Researcher: The target is inositol monophosphatase from the Patescibacteria group, or possibly one domain of it: MDKNIKQFVTKTLKQAGNIVKSGFQKSQVIKVKADHSNIVTETDVLSERSIIKAIQKRFPNDSIIAEESGFGDKNSDYVWIIDPIDGTSNFASGIPWCAVMMSRLQNWQSVATGIYLPFFNRKNSSKLCFGVTL

The starting minibinder is: NKFSKKEKKEKKKKFLKSLQKAAKKAIKQIIDDNPDLSDDDLRRIIYIAAPTVERMFKLFEKAL

Folding the sequences together gives this model.
Amino acid sequence: MDKNIKQFVTKTLKQAGNIVKSGFQKSQVIKVKADHSNIVTETDVLSERSIIKAIQKRFPNDSIIAEESGFGDKNSDYVWIIDPIDGTSNFASGIPWCAVMMSRLQNWQSVATGIYLPFFNRKNSSKLCFGVTL
Amino acid sequence: NKFSKKEKKEKKKKFLKSLQKAAKKAIKQIIDDNPDLSDDDLRRIIYIAAPTVERMFKLFEKAL
């Protein structure tokens, strides 16, 4: 039930966060948006694809809103909204102050939301800096 | 679009409230799960996580 969705969000954000860590200081800017203050890197695309793939596998009938992939409407009561790297400008500048976020909506209300800070890991601790709420 | 102008306004308001509540809870969980964080670390967590609500709301608006 609800603990299954919490586990899914946690696992999915950890996987996306590993992609973000792997791309840090290696990824190139691949697009500058029209307002010139928003950028997209190769790592944004890879993180987004990882999250979309996980959702499509587990919740194949859920709709997905993602910035680079657009709206994958499946005429469902459930919609996911994805932020594959919040703080991409920091990430691209070699500043590890960024997050990965995903939220599932039912009837336009959040029913599961997760935020993960992939670079905020603690020395001598198994705890990860993420929150998942239902 | 498949919704009236009034319906879109109500859905946006409902979504924003719900996302703000969910994001605050998720941030609180991060803080509660990491009780030995410095004040600077707490400020960084809030700085990183808080703008996410606005970004996701803008993505939702584009989809409508």

Modeller: All structures and effects on binding here are computed predictions, not measurements.

Researcher: What happens with K to F at position 14 and F to I at position 15, in the binder's first helix?

Modeller: Predicted affinity holds steady, so the starting sequence remains the working design. F14 adds contact with the target's W108, while the smaller I15 gives up the target's I81 and L105 for W108. Gains and losses may cancel.

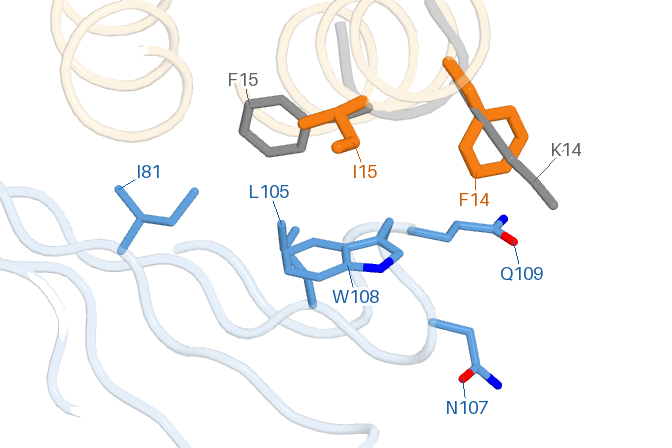
K to F at position 14 and F to I at position 15, with old side chains gray, new ones orange and target residues, including I81, L105 and W108, blue. The close-ups each come from a single predicted structure, whose polar contacts are dashed; the text goes by what most predictions agree on, which may be fewer bonds.

Researcher: And R to K at position 55, in the second helix?

Modeller: Predicted binding is unchanged, and the edit is left out. Lysine makes the same salt bridges as arginine to the target's E67 and D83, so either positive side chain seems to serve.

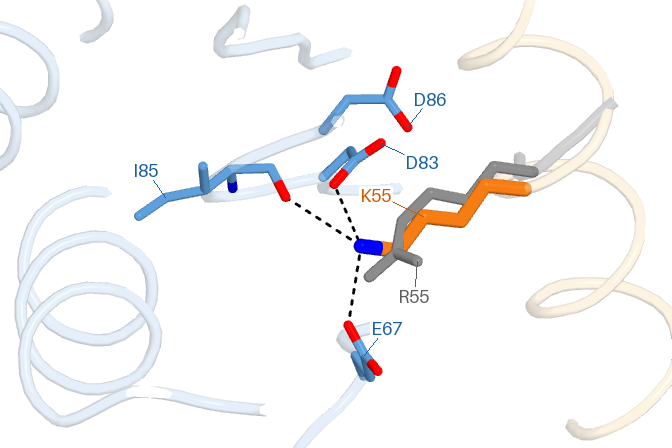
R to K at position 55, with the target's E67, D83 and D86.

Researcher: What about D to E at position 41, in that same helix?

Modeller: It is an equally good predicted binder, and we keep the working design. The longer acid trades contact with the target's F120 for a salt bridge to R122, apparently an even exchange.

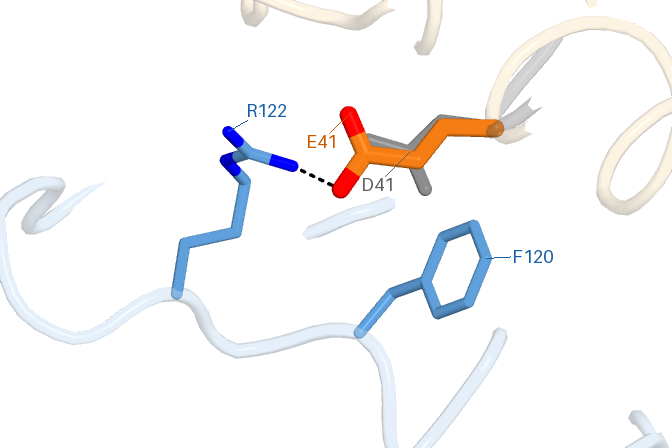
D to E at position 41, with the target's F120 and R122.

Researcher: How does F to L at position 3 with A to P at position 49 fare?

Modeller: Predicted affinity hardly moves, and neither edit stays. In the binder's opening loop, L3 loses the phenylalanine's contact with the target's W108, which seems dispensable. Proline often strains a helix, yet appears tolerated at 49, where alanine only grazed the target's I115.

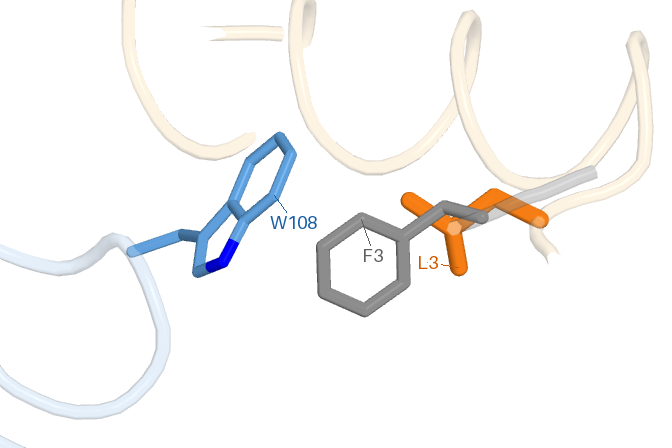
F to L at position 3, with the target's W108.

Researcher: Take I to K at position 30 and M to K at position 56.

Modeller: This variant is far less likely to bind, by the model, and is discarded. It has no reliable placement on the target. I30 lay against the target's C129 and F130, and M56 against I81, M101, M102 and S103. Burying charge on these largely nonpolar surfaces is probably costly, though either lysine could be responsible.

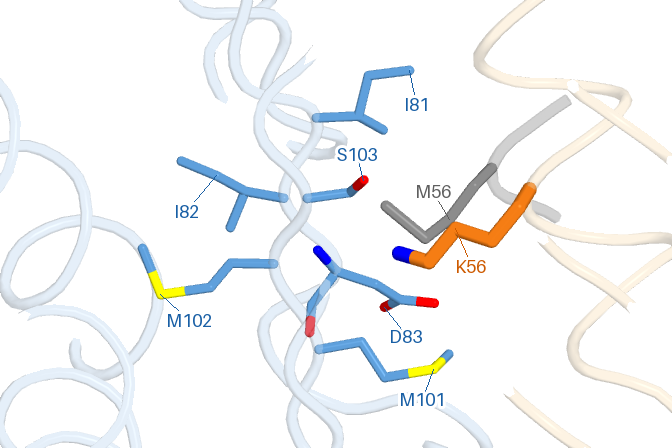
M to K at position 56, with the target's I81, M101 and S103.

Researcher: What of A to Y at position 26, L to H at position 59 and A to M at position 63?

Modeller: Predicted affinity falls sharply, so we drop them. The binder's position becomes uncertain, leaving only the old contacts to reason from. A26 sat against the target's I115 and G131, L59 against E67 and I81, and A63 against I65 and F71. Tyrosine or methionine may crowd those sites, and histidine is more polar than leucine.

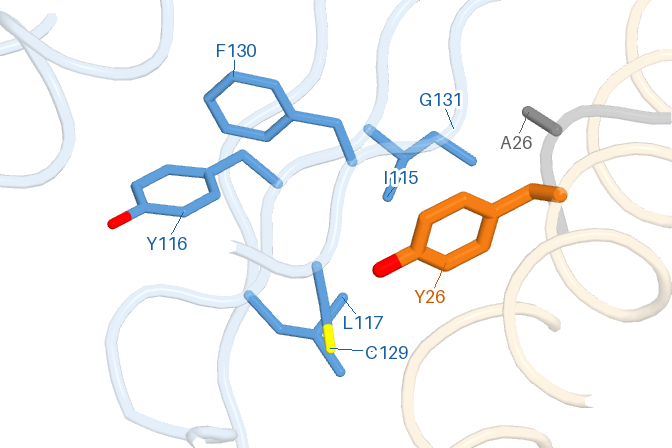
A to Y at position 26, with the target's I115, F130 and G131.

Researcher: And F to P at position 3, M to I at position 56 and L to A at position 59?

Modeller: That is a poorer predicted binder, and it is set aside. P3 leaves the target's W108. I56 keeps the target's I81 and M101 but no longer reaches M102 or S103, and A59 merely brushes I65. The binder's F60 also loses I81, so thinner packing over these target strands is a plausible cause.

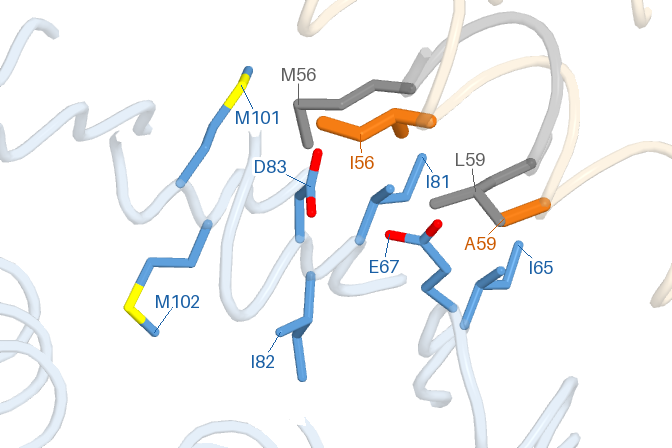
M to I at position 56 and L to A at position 59, with the target's I65, I81 and M101.

Researcher: What do A to E at position 22 and D to A at position 36 do?

Modeller: They leave predicted affinity about level and are not retained. In the first helix, E22 exchanges contact with the target's T113 for S110 and hydrogen bonds to T133. That may offset the loop residue at 36 losing its salt bridge to the target's R122.

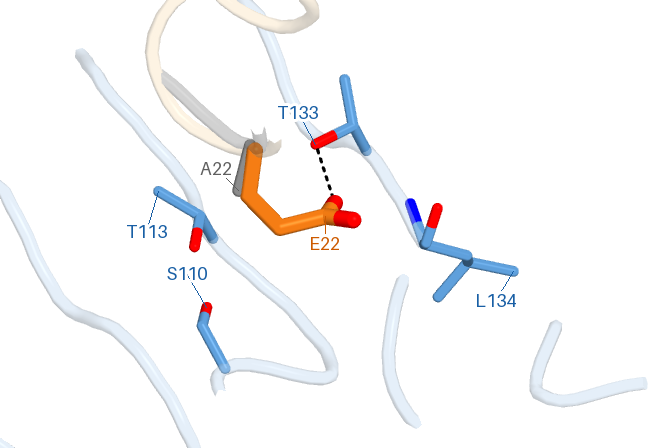
A to E at position 22, with the target's S110, T113 and T133.

Researcher: How about A to L at position 23 and A to S at position 26?

Modeller: Predicted affinity rises, and this becomes the working design. Leucine reaches from the first helix to the target's M101, which alanine did not. The S26 hydroxyl can hydrogen-bond, and the residue now does so with the target's T133 and G131 backbone. Either gain could account for the result.

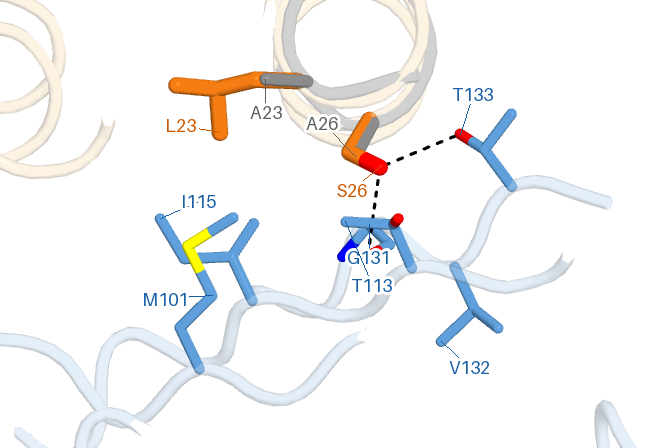
A to L at position 23 and A to S at position 26, with the target's M101, G131 and T133.

Researcher: From there, L to Y at position 23 and Y to F at position 47?

Modeller: The pair is predicted to impair binding, so we revert. Y23 meets the target's I115 instead of M101, while F47 still rests on the target's W97. Binder residues I48 and M56 also shed contacts, suggesting that the bulky ring at 23 may disturb the fit.

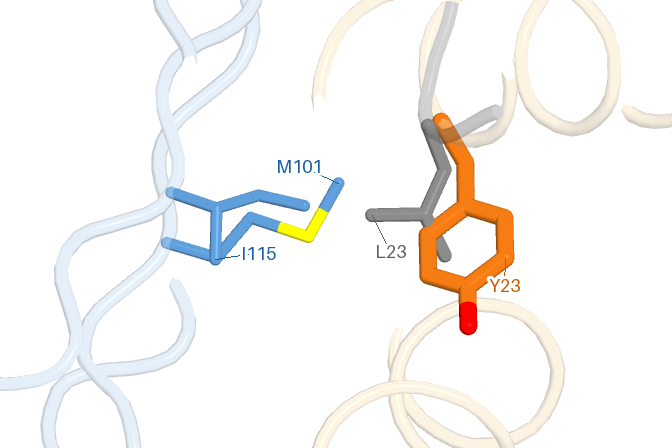
L to Y at position 23, with the target's M101 and I115.

Researcher: And K to W at position 14 with I to M at position 48?

Modeller: This is less likely to bind, by the model, and neither is kept. W14 only skims the target's W108 and Q109. I48 filled a hydrophobic patch of the target's W97, C98, A99, L117 and F120, whereas methionine holds just W97 and C98. The branched shape probably fits better.

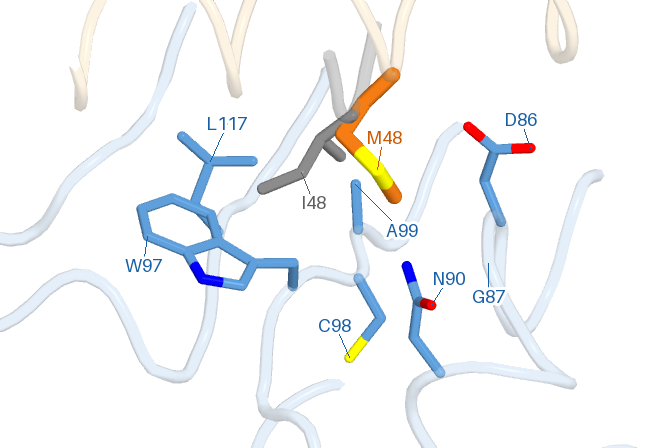
I to M at position 48, with the target's W97, C98, A99 and L117.

Researcher: What about S to I at position 26 alone?

Modeller: It gives a better predicted binder and the new working design. Serine's hydrogen bonds go, but isoleucine spreads across the target's T113, G114, I115, G131 and T133. Covering these neighbouring strands with a nonpolar side chain seems worth more than those bonds.

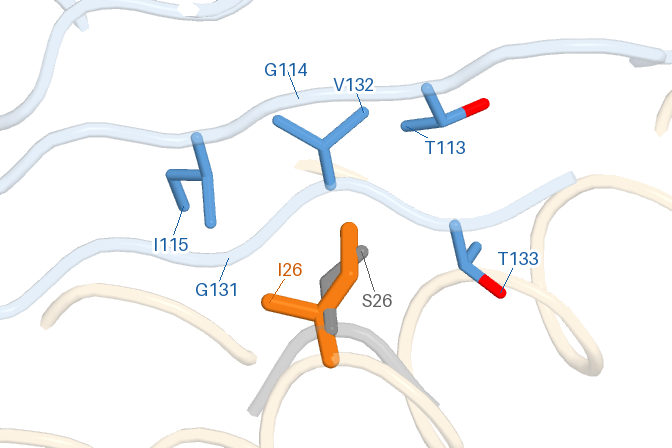
S to I at position 26, with the target's T113, I115, G131 and T133.

Researcher: Consider K to D at position 2, K to E at position 11 and A to L at position 22.

Modeller: They make a much poorer predicted binder and are rejected. No dependable complex emerges. Reversing charge would break K2's salt bridge with the target's D73 and could upset K11's contact with W108. Leucine may sit awkwardly by the target's T113, but size alone is a weak explanation, since glutamate was tolerated at 22.

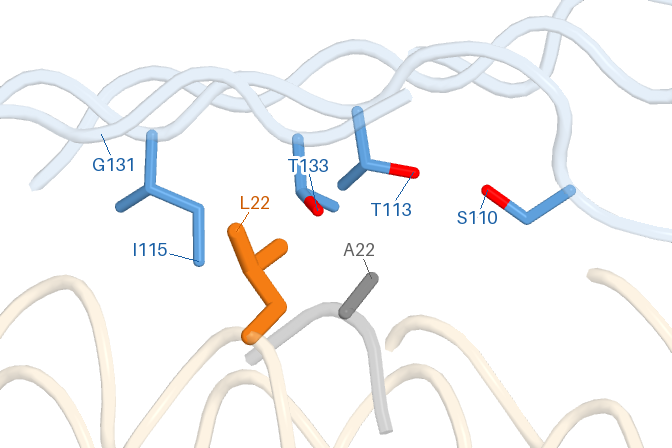
A to L at position 22, with the target's S110, T113 and T133.

Researcher: What follows from P to E at position 51 with R to K at position 55?

Modeller: These are predicted to improve binding, and both join the working design. R55 had shifted to the target's D86; K55 pairs with E67 and D83 and hydrogen-bonds to the I85 backbone. E51 touches the target's D86 despite their like charges. Lysine alone made no difference earlier, so removing proline from the helix may help, though the surrounding design has changed too.

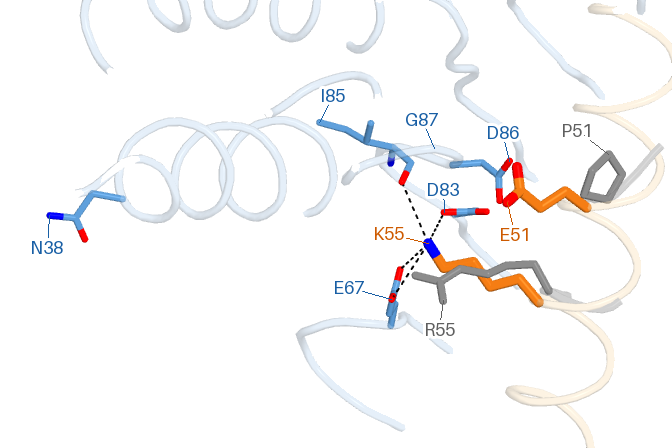
P to E at position 51 and R to K at position 55, with the target's E67, D83, I85 and D86.

Researcher: And I to E at position 26 with L to I at position 37?

Modeller: Predicted affinity falls, and the working design stands. E26 keeps the target's I115 and meets L117, but abandons T113 and the stretch from G131 to T133. The binder shifts, losing its hold on the target's Q109 and S110. The loop residue at 37 is marginal either way, so charge at 26 is the likelier cause.

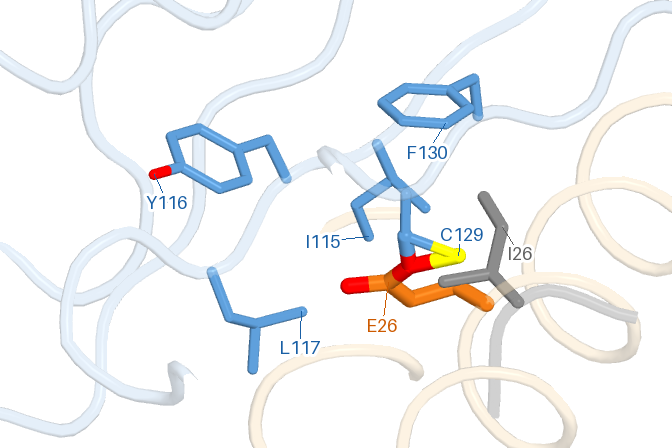
I to E at position 26, with the old binder laid onto the new pose and the target's I115 and L117.

Researcher: How do K to S at position 11, D to E at position 36 and I to V at position 48 compare?

Modeller: The variant is a poorer predicted binder and goes no further. S11 still touches the target's W108, and E36 preserves the salt bridge to R122. The shorter V48 gains the target's C98 but loses F120. Such modest changes do not clearly explain the drop.

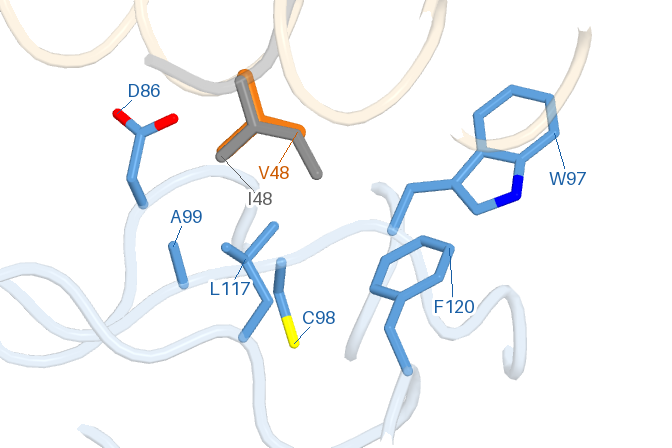
I to V at position 48, with the target's W97, L117 and F120.

Researcher: What about K to D at position 55 and F to Y at position 60?

Modeller: They are predicted to impair binding, so both are undone. Aspartate forfeits lysine's salt bridges and sits near the target's acidic D83 and D86, probably repelling them. Y60, with its added hydroxyl, keeps the target's I81 and W108 but loses L105, which may also contribute.

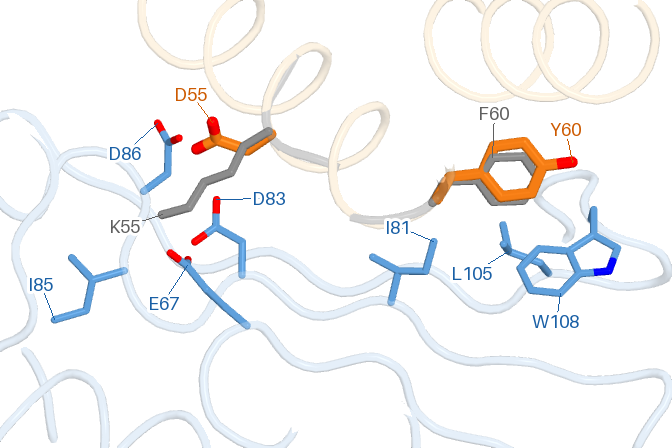
K to D at position 55 and F to Y at position 60, with the target's D83, D86, L105 and W108.

Researcher: And I to A at position 45, T to A at position 52 and M to N at position 56?

Modeller: This variant is more likely to bind, by the model, and becomes the working design. A45 retains the target's F120 while releasing L117 and C129. A52 stays against the target's D86 and M101, with a backbone hydrogen bond to D86. N56 hydrogen-bonds to the target's S103 and I81 backbone, so a neutral polar group apparently finds partners here. No single edit can be credited.

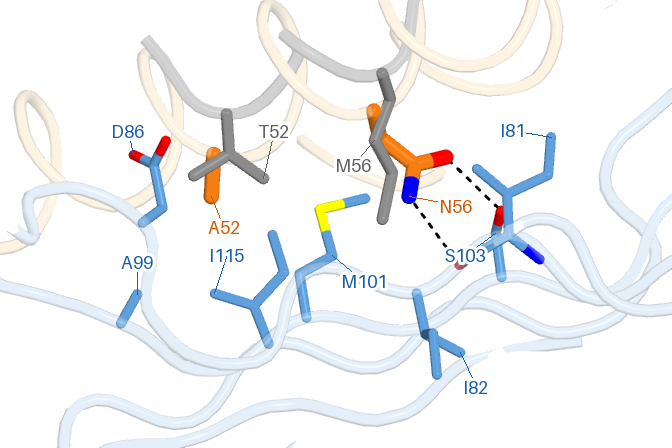
T to A at position 52 and M to N at position 56, with the target's I81, D86, M101 and S103.

Researcher: Which design comes out best overall?

Modeller: That one, a far better predicted binder than the start, with a confidently modelled interface. It carries L23, I26, A45, E51, A52, K55 and N56: NKFSKKEKKEKKKKFLKSLQKALKKIIKQIIDDNPDLSDDDLRRAIYIAAEAVEKNFKLFEKAL

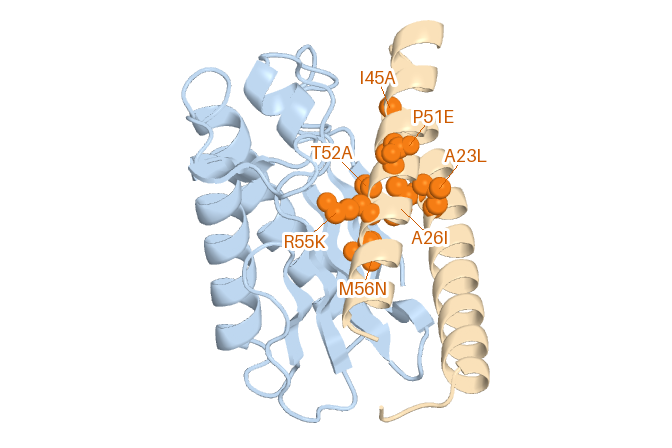
The final complex, with the target pale blue, the binder pale orange and side chains differing from the start as orange spheres.

Researcher: What does this target want from a binder?

Modeller: The predictions favor nonpolar coverage of its strands and adjoining loops. Isoleucine at binder position 26 has the clearest support, lying against the target's T113, I115, G131 and T133. The binder's I30 covers the target's C129 and F130, I48 fills the patch around W97 and L117, and F15, L59 and F60 gather around I81.

They also favor a positive side chain at binder position 55, facing the target's E67 and D83. With support only from combined edits, they prefer leucine at 23, glutamate over proline at 51, alanine at 45 and 52, and a neutral hydrogen-bonding side chain at 56.

Though each was tried only alongside other edits, the predictions argue against tyrosine at 23 or 26, charge at 26, 30 or 56, an acid at 55, and replacing I48 or L59.